# Fitting an antibody Fv to a putative Fis-like DNA-binding protein

How can one binding surface cover exposed hydrophobic side chains while also satisfying the charged and polar groups beside them? That is the problem posed by this largely helical site on a putative Fis-like DNA-binding protein from Betaproteobacteria. All structures and binding effects described here are predicted by computation, and none is measured.

Target sequence: MMKQYFKDLDGEKPCDIYDMVVNCVEKPLLEVVMFHAQGNQTRAAELLGINRNTLRKKLQEHGIE

Starting Fv: VH: EVQLVQSGAEVKKPGASVKVSCKASGYISGLDVLHWVRQAPGQGLEWIGGVLLSSSFSLYRRKFQGRVTMTADTSTSTVYMELSSLRSEDTAVYYCARLKNGDSETVWGQGTLVTVSS VL: DVQVTQSPSSLSASVGDRVTITCRSSQSIKSVSLGNYLSWYLHKPGKAPQLLIYEASNRASGVPDRFSGSGSGTDFTLTISSLQPEDFATYYCMQTFRAPYTFGQGTKVEIK

The two are predicted to dock like this:
Amino acid sequence: MMKQYFKDLDGEKPCDIYDMVVNCVEKPLLEVVMFHAQGNQTRAAELLGINRNTLRKKLQEHGIE
Amino acid sequence: EVQLVQSGAEVKKPGASVKVSCKASGYISGLDVLHWVRQAPGQGLEWIGGVLLSSSFSLYRRKFQGRVTMTADTSTSTVYMELSSLRSEDTAVYYCARLKNGDSETVWGQGTLVTVSS
Amino acid sequence: DVQVTQSPSSLSASVGDRVTITCRSSQSIKSVSLGNYLSWYLHKPGKAPQLLIYEASNRASGVPDRFSGSGSGTDFTLTISSLQPEDFATYYCMQTFRAPYTFGQGTKVEIK
Repeated sequence: MMKQYFKDLDGEKPCDIYDMVVNCVEKPLLEVVMFHAQGNQTRAAELLGINRNTLRKKLQEHGIE
Repeated sequence: EVQLVQSGAEVKKPGASVKVSCKASGYISGLDVLHWVRQAPGQGLEWIGGVLLSSSFSLYRRKFQGRVTMTADTSTSTVYMELSSLRSEDTAVYYCARLKNGDSETVWGQGTLVTVSS
Repeated sequence: DVQVTQSPSSLSASVGDRVTITCRSSQSIKSVSLGNYLSWYLHKPGKAPQLLIYEASNRASGVPDRFSGSGSGTDFTLTISSLQPEDFATYYCMQTFRAPYTFGQGTKVEIK
């Protein structure tokens, strides 16, 4: 999987492997947490152990809104 | 406020599938989750699963895993529940709901009777 | 998974009686910052469930003050201080702390 991903990126805009992996796992994590929180960002932030402003930024970055 | 309006009653044979719709009117957020709850005759309320509106991310109660699919169409503010391989014990009234821990945020659809008979 | 268990499964009562229904969860459903994720519903055949109590103790809008909820963490109670004819129904507690969301098995309140 990772080998093929790097091969497919040749000739396209660059994407850091760290950021790609983090973004791939972060979006489903946020979806699961928002599901469990019923869309309540304060509850979701509590479940994740992060502050609400950080959560809001991450939700916006992943288009969960 | 928000209202949830469900599709009409369905009669199905065992082994068939049913797809029930639930349209939200009024403001509904992509962060909202719409849930499906059913009640079979003589039984209590049973949560089936839910779908996150923004992405159709879904979680289902284990007993329905593999037979249920929930999706959301954000352009029409409509969610769907499809239940396959129907059995007589799937005869029930199916409700969609927004199940929040708050007064004005909790809303139920009117229910859809699904009858499975030979 | 979080299970909630109601007691009793049914009861017979007369108009004017005080009715108490209990709900116990298998683990705490209290958020440190946001309170208890326990709701009480009234359900009559042919109608959608009606929210009575949210956050264990808050009465929903339009619900008569004879309905009250109490408890925290794992043990919760719905009280109807003076039963009215329209209160003969099945009552459910529900937890929304963690999916899968779960209802109690229901308490049917019947006329004596």

Numbering runs sequentially along each chain, without an antibody scheme. Binder residues are marked VH or VL, and unmarked residues belong to the target.

At the start, VH V33, VH H35, VH W47, VH F57 and VH L59 surround target F35. VH L31 lies against a patch that includes target M34 and I64. Hydrogen bonds reach target E31, Q38, R43 and E46. Each variant is made from the working design, the best so far, and compared with it.

## 1. VH L59V

What happens when VH L59V shortens a leucine in CDR-H2?

Predicted affinity is about the same, and the edit is not kept. Leucine rests against target F35, and valine still reaches the ring. Either aliphatic side chain appears adequate here.

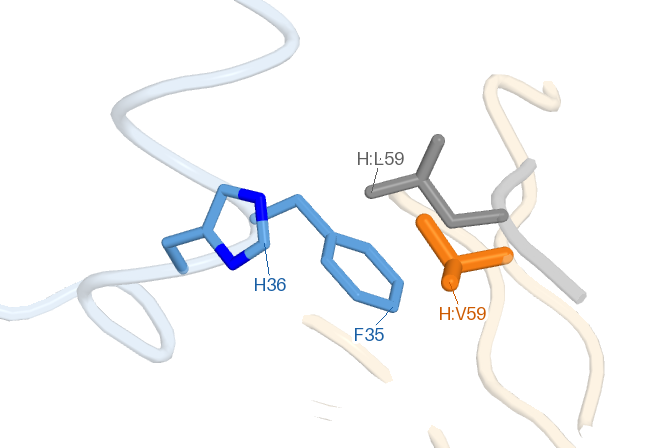
VH L59V is shown near target F35 and H36, with the old side chain in gray, the new one in orange and target residues in blue. These views use one predicted model apiece and draw its polar contacts as dashes; the description keeps to bonds found in a majority of the models.

## 2. VL S31W

How does VL S31W, which puts a large aromatic ring in CDR-L1, affect the design?

It leaves predicted affinity essentially unchanged, so serine stays. The serine's hydrogen bond to target E46 gives way to tryptophan packing against L47, and VH L31 gains a backbone-to-backbone hydrogen bond with target G39. The gains and the loss may roughly cancel.

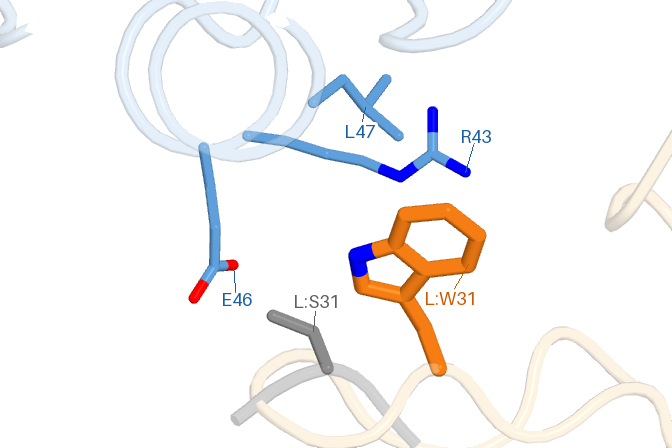
VL S31W is shown with target R43, E46 and L47.

## 3. VH S55T

Does the methyl group that VH S55T adds to CDR-H2 matter?

Yes, predicted affinity rises, and this variant becomes the working design. Threonine keeps the serine's hydrogen bond to target E31 and adds packing against E31 and I64. Neighboring VH S54 also gains a hydrogen bond to the I64 backbone. Threonine probably suits this mixed surface because it offers a hydroxyl to the carboxylate and a methyl to nearby nonpolar atoms.

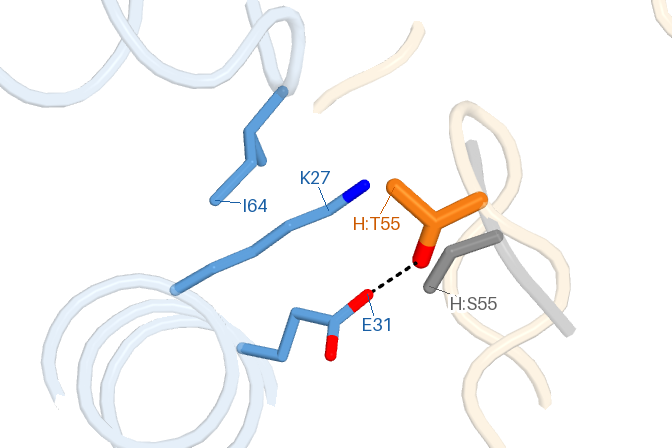
VH S55T appears alongside target K27, E31 and I64.

## 4. VH L52V

What follows from VH L52V, another leucine-to-valine edit in CDR-H2?

Predicted affinity is far lower, and leucine is retained. The leucine lies against target E31, whereas the variant cannot be placed reliably on the target, so its contacts are unknown. Valine is shorter and branches closer to the backbone, which may leave a gap or distort the loop.

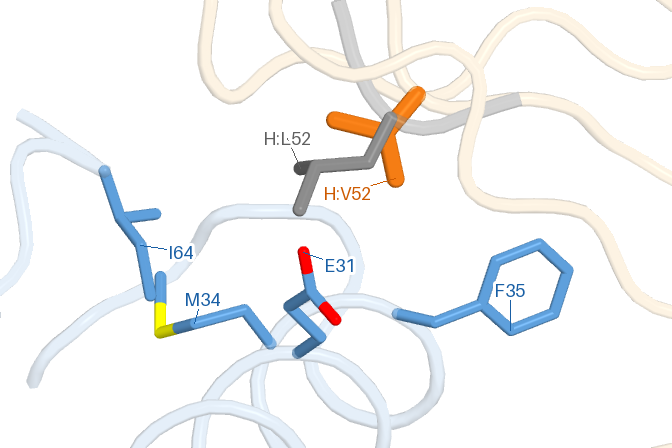
Target E31, M34, F35 and I64 are drawn around VH L52V.

## 5. VL Y37L

What is the effect of trading a CDR-L1 tyrosine for leucine in VL Y37L?

The variant outperforms the working design in silico and replaces it. Tyrosine leans on target R43 before the edit, while leucine makes no consistent contact with the target. The contacts do not explain the gain, though a smaller side chain might let R43 or the loop settle more comfortably.

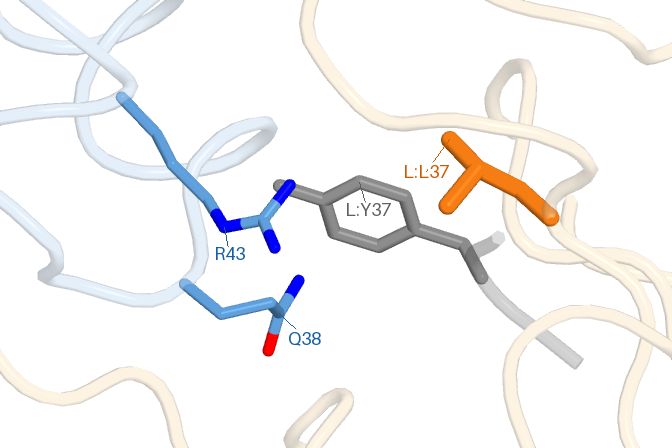
VL Y37L is shown with target Q38 and R43.

## 6. VL F97W

Does enlarging a CDR-L3 aromatic through VL F97W make a difference?

Predicted affinity holds about steady, and the edit is set aside. Although VL F97 contacts target R43 in the starting design, it now only grazes H36, as does tryptophan. The larger ring seems to find no additional surface to cover.

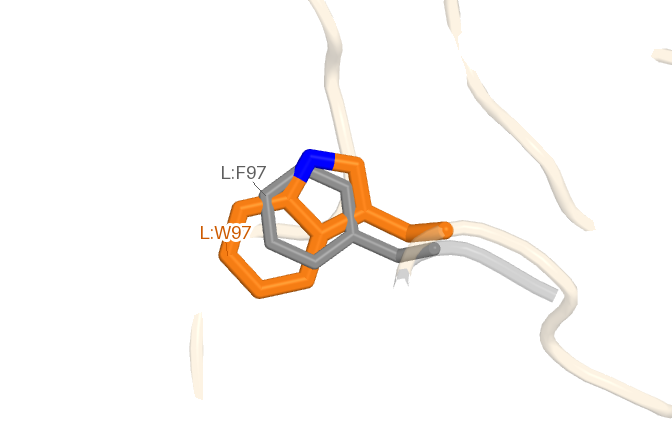
VL F97W is shown with no target residue near enough to be drawn.

## 7. VH V51E

How does the design respond when VH V51E brings a negative charge into CDR-H2?

Its predicted affinity falls, so valine stays. Both residues merely brush target F35, but the surroundings shift: VH W47 loses its packing against F35, while VH L52 gains contact with M34. A carboxylate in place of a nonpolar group may unsettle the support for the residues around F35.

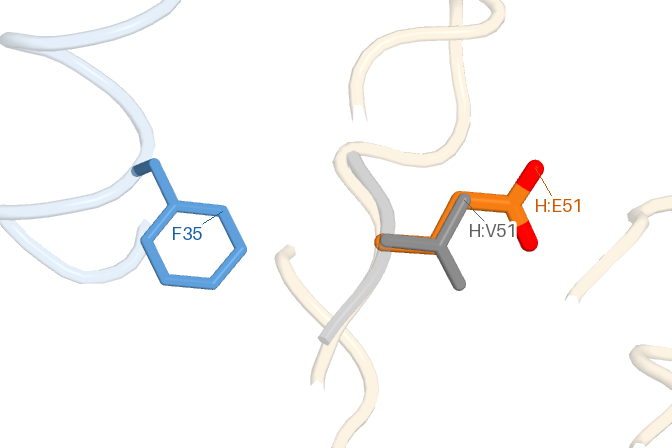
VH V51E appears with target F35.

## 8. VH G50V

What does VH G50V do by giving a CDR-H2 glycine position a side chain?

It is expected to reduce affinity sharply and is not carried forward. Glycine makes only glancing contact with target F35, and the valine variant yields no trustworthy bound arrangement. One plausible reading is that glycine leaves room for the target ring and the binder residues around it.

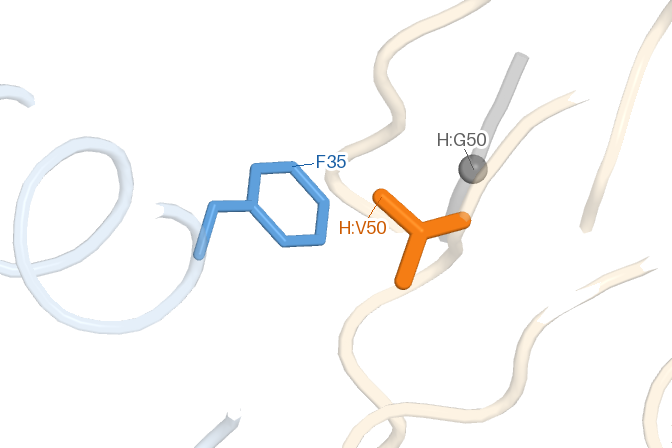
VH G50V is drawn beside target F35.

## 9. VH T55S

With VL L37 now present, what happens if VH T55S restores the original serine?

Predicted affinity is lower, and threonine remains. Serine still hydrogen-bonds to target E31, but the packing against E31 and I64 disappears, along with the bond from VH S54 to the I64 backbone. This mirrors variant 3 and supports the idea that the methyl group adds something the hydroxyl alone cannot.

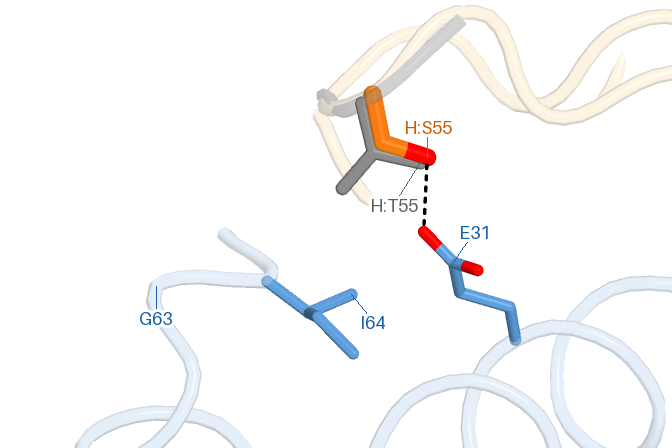
VH T55S is shown with target E31, G63 and I64.

## 10. VH V33A

How does trimming a CDR-H1 side chain with VH V33A turn out?

The variant underperforms in silico, so the working design keeps valine. Alanine still contacts target F35, as valine does, but VH H35 loses its hydrogen bond to target Q38. The valine's bulk may help hold that neighboring polar pair in register.

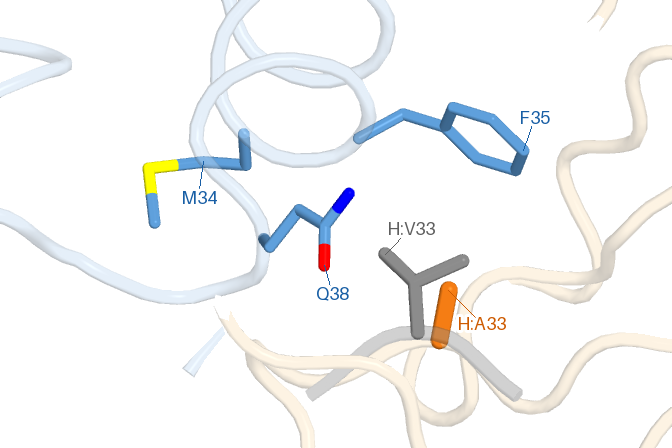
Target M34, F35 and Q38 accompany VH V33A.

## 11. VH G50H

What about VH G50H, which places a flat, polar ring in CDR-H2?

Predicted affinity falls steeply, and glycine stays. In place of glycine's light touch on target F35, there is no dependable model of the complex. Histidine and valine differ chemically yet fare alike, which suggests that the difficulty is space or backbone shape.

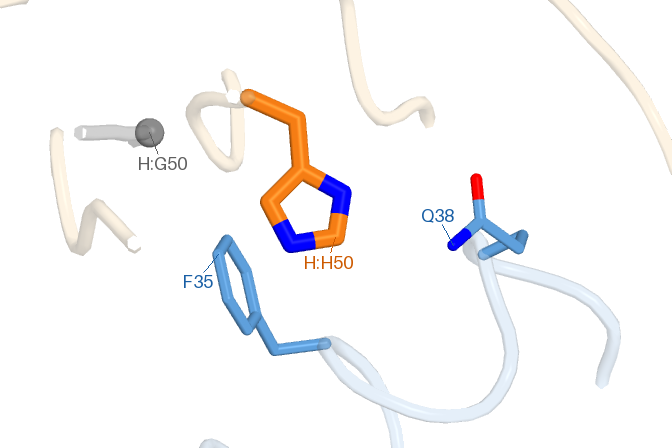
VH G50H is shown with target F35 and Q38.

## 12. VH L31N

What changes when VH L31N swaps a CDR-H1 leucine for an amide of similar size?

The edit is expected to reduce affinity and is dropped. Leucine in the working design nestles against target M34, Q41, L59, I64 and E65, whereas asparagine retains only M34. The hydrogen bond from VH S54 to the I64 backbone is also lost. An amide is costly to remove from water and is probably a poor match for the methionine, leucine and isoleucine in this patch.

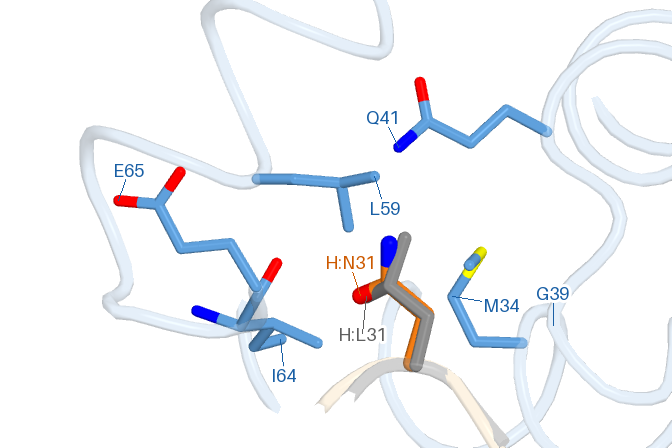
VH L31N appears among target M34, G39, Q41, L59, I64 and E65.

## 13. VH G50P

How does the compact, rigid proline of VH G50P compare with glycine?

It underperforms in silico by a wide margin, leaving the working design unchanged. Glycine just skims target F35, and the proline variant has no reliable placement from which to read contacts. Proline adds bulk and restricts the backbone, so, as with valine and histidine, either crowding or lost flexibility could be responsible.

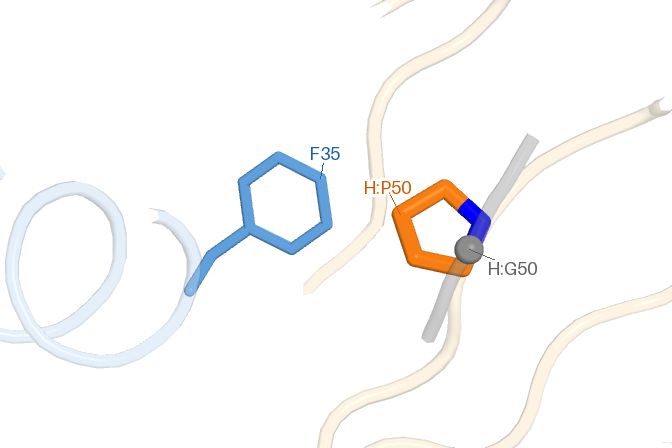
VH G50P is drawn with target F35.

## 14. VL S33H

What does a histidine in CDR-L1 contribute in VL S33H?

Predicted affinity scarcely moves, and the edit is not adopted. Serine at this stage only brushes target R43, E46 and L47, while histidine packs against E46 and L47. The added contact brings no evident benefit, perhaps because partly burying a polar ring has its own cost.

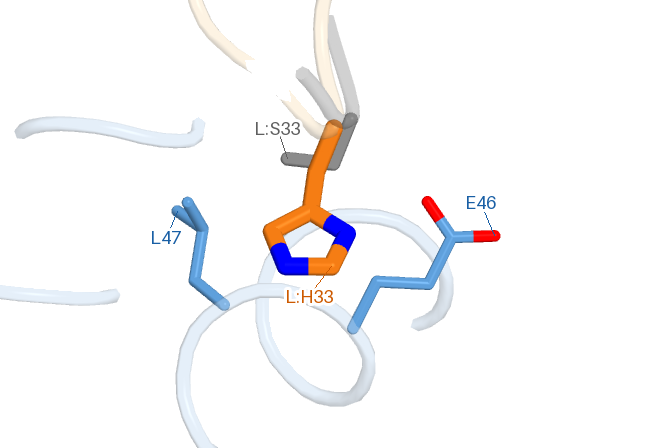
VL S33H is shown beside target E46 and L47.

## 15. VL L34W

What does a tryptophan in the same loop contribute in VL L34W?

This edit is expected to enhance affinity and enters the working design. Leucine contacts target R43 and L47. Tryptophan keeps both, extends to H36 and A37, and hydrogen-bonds to the R43 backbone. In CDR-H3, VH L99 and VH N101 gain packing against target Q38, and VH N101 also hydrogen-bonds to its backbone. The indole likely fits because it combines a broad nonpolar face with an NH donor, though the CDR-H3 contacts may contribute too.

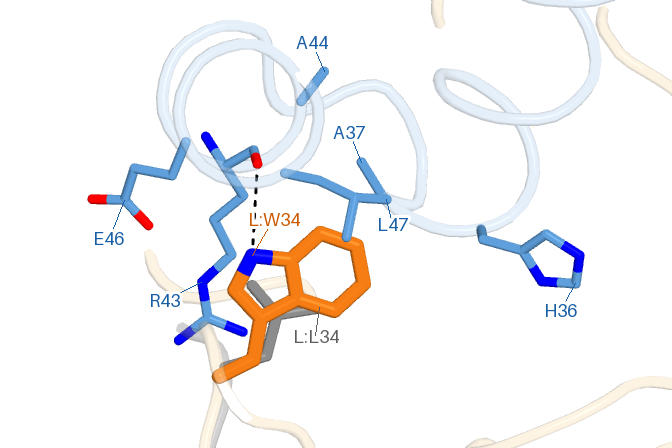
VL L34W appears with target H36, A37, R43, A44, E46 and L47.

## The resulting design

The best design overall carries VH S55T, VL Y37L and VL L34W. Its predicted affinity is far higher than that of the start, and its interface is modelled with moderate confidence.

Final Fv: VH: EVQLVQSGAEVKKPGASVKVSCKASGYISGLDVLHWVRQAPGQGLEWIGGVLLSTSFSLYRRKFQGRVTMTADTSTSTVYMELSSLRSEDTAVYYCARLKNGDSETVWGQGTLVTVSS VL: DVQVTQSPSSLSASVGDRVTITCRSSQSIKSVSWGNLLSWYLHKPGKAPQLLIYEASNRASGVPDRFSGSGSGTDFTLTISSLQPEDFATYYCMQTFRAPYTFGQGTKVEIK

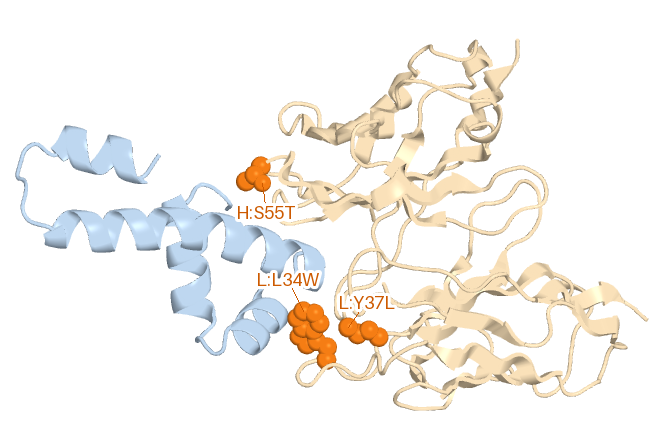
The whole final complex shows the target in pale blue and the binder in pale orange, with side chains that differ from the start as orange spheres.

## What this target wants from a binder

The predictions favor a largely nonpolar, aromatic enclosure for target F35, built from VH V33, VH H35, VH W47, VH F57 and leucine or valine at VH 59, with glycine at VH 50. They favor hydrophobic leucine at VH 31 for the patch around target M34 and I64. Beside target E31, they prefer the reach of leucine at VH 52 and the hydroxyl and methyl of threonine at VH 55.

Target Q38 finds hydrogen-bond partners in VH H35, VH N101 and VL Y101, and target R43 forms a salt bridge with VL E55, although no variant tests those binder positions. Near R43, the predictions favor a large aromatic donor, tryptophan, at VL 34 and leucine over tyrosine at VL 37.

They disfavor adding a side chain at VH 50, a negative charge at VH 51 or a polar amide at VH 31, as well as shortening VH 33 or VH 52. Bulk alone is not enough, since the larger rings tried at VL 31, VL 33 and VL 97 leave predicted affinity about the same.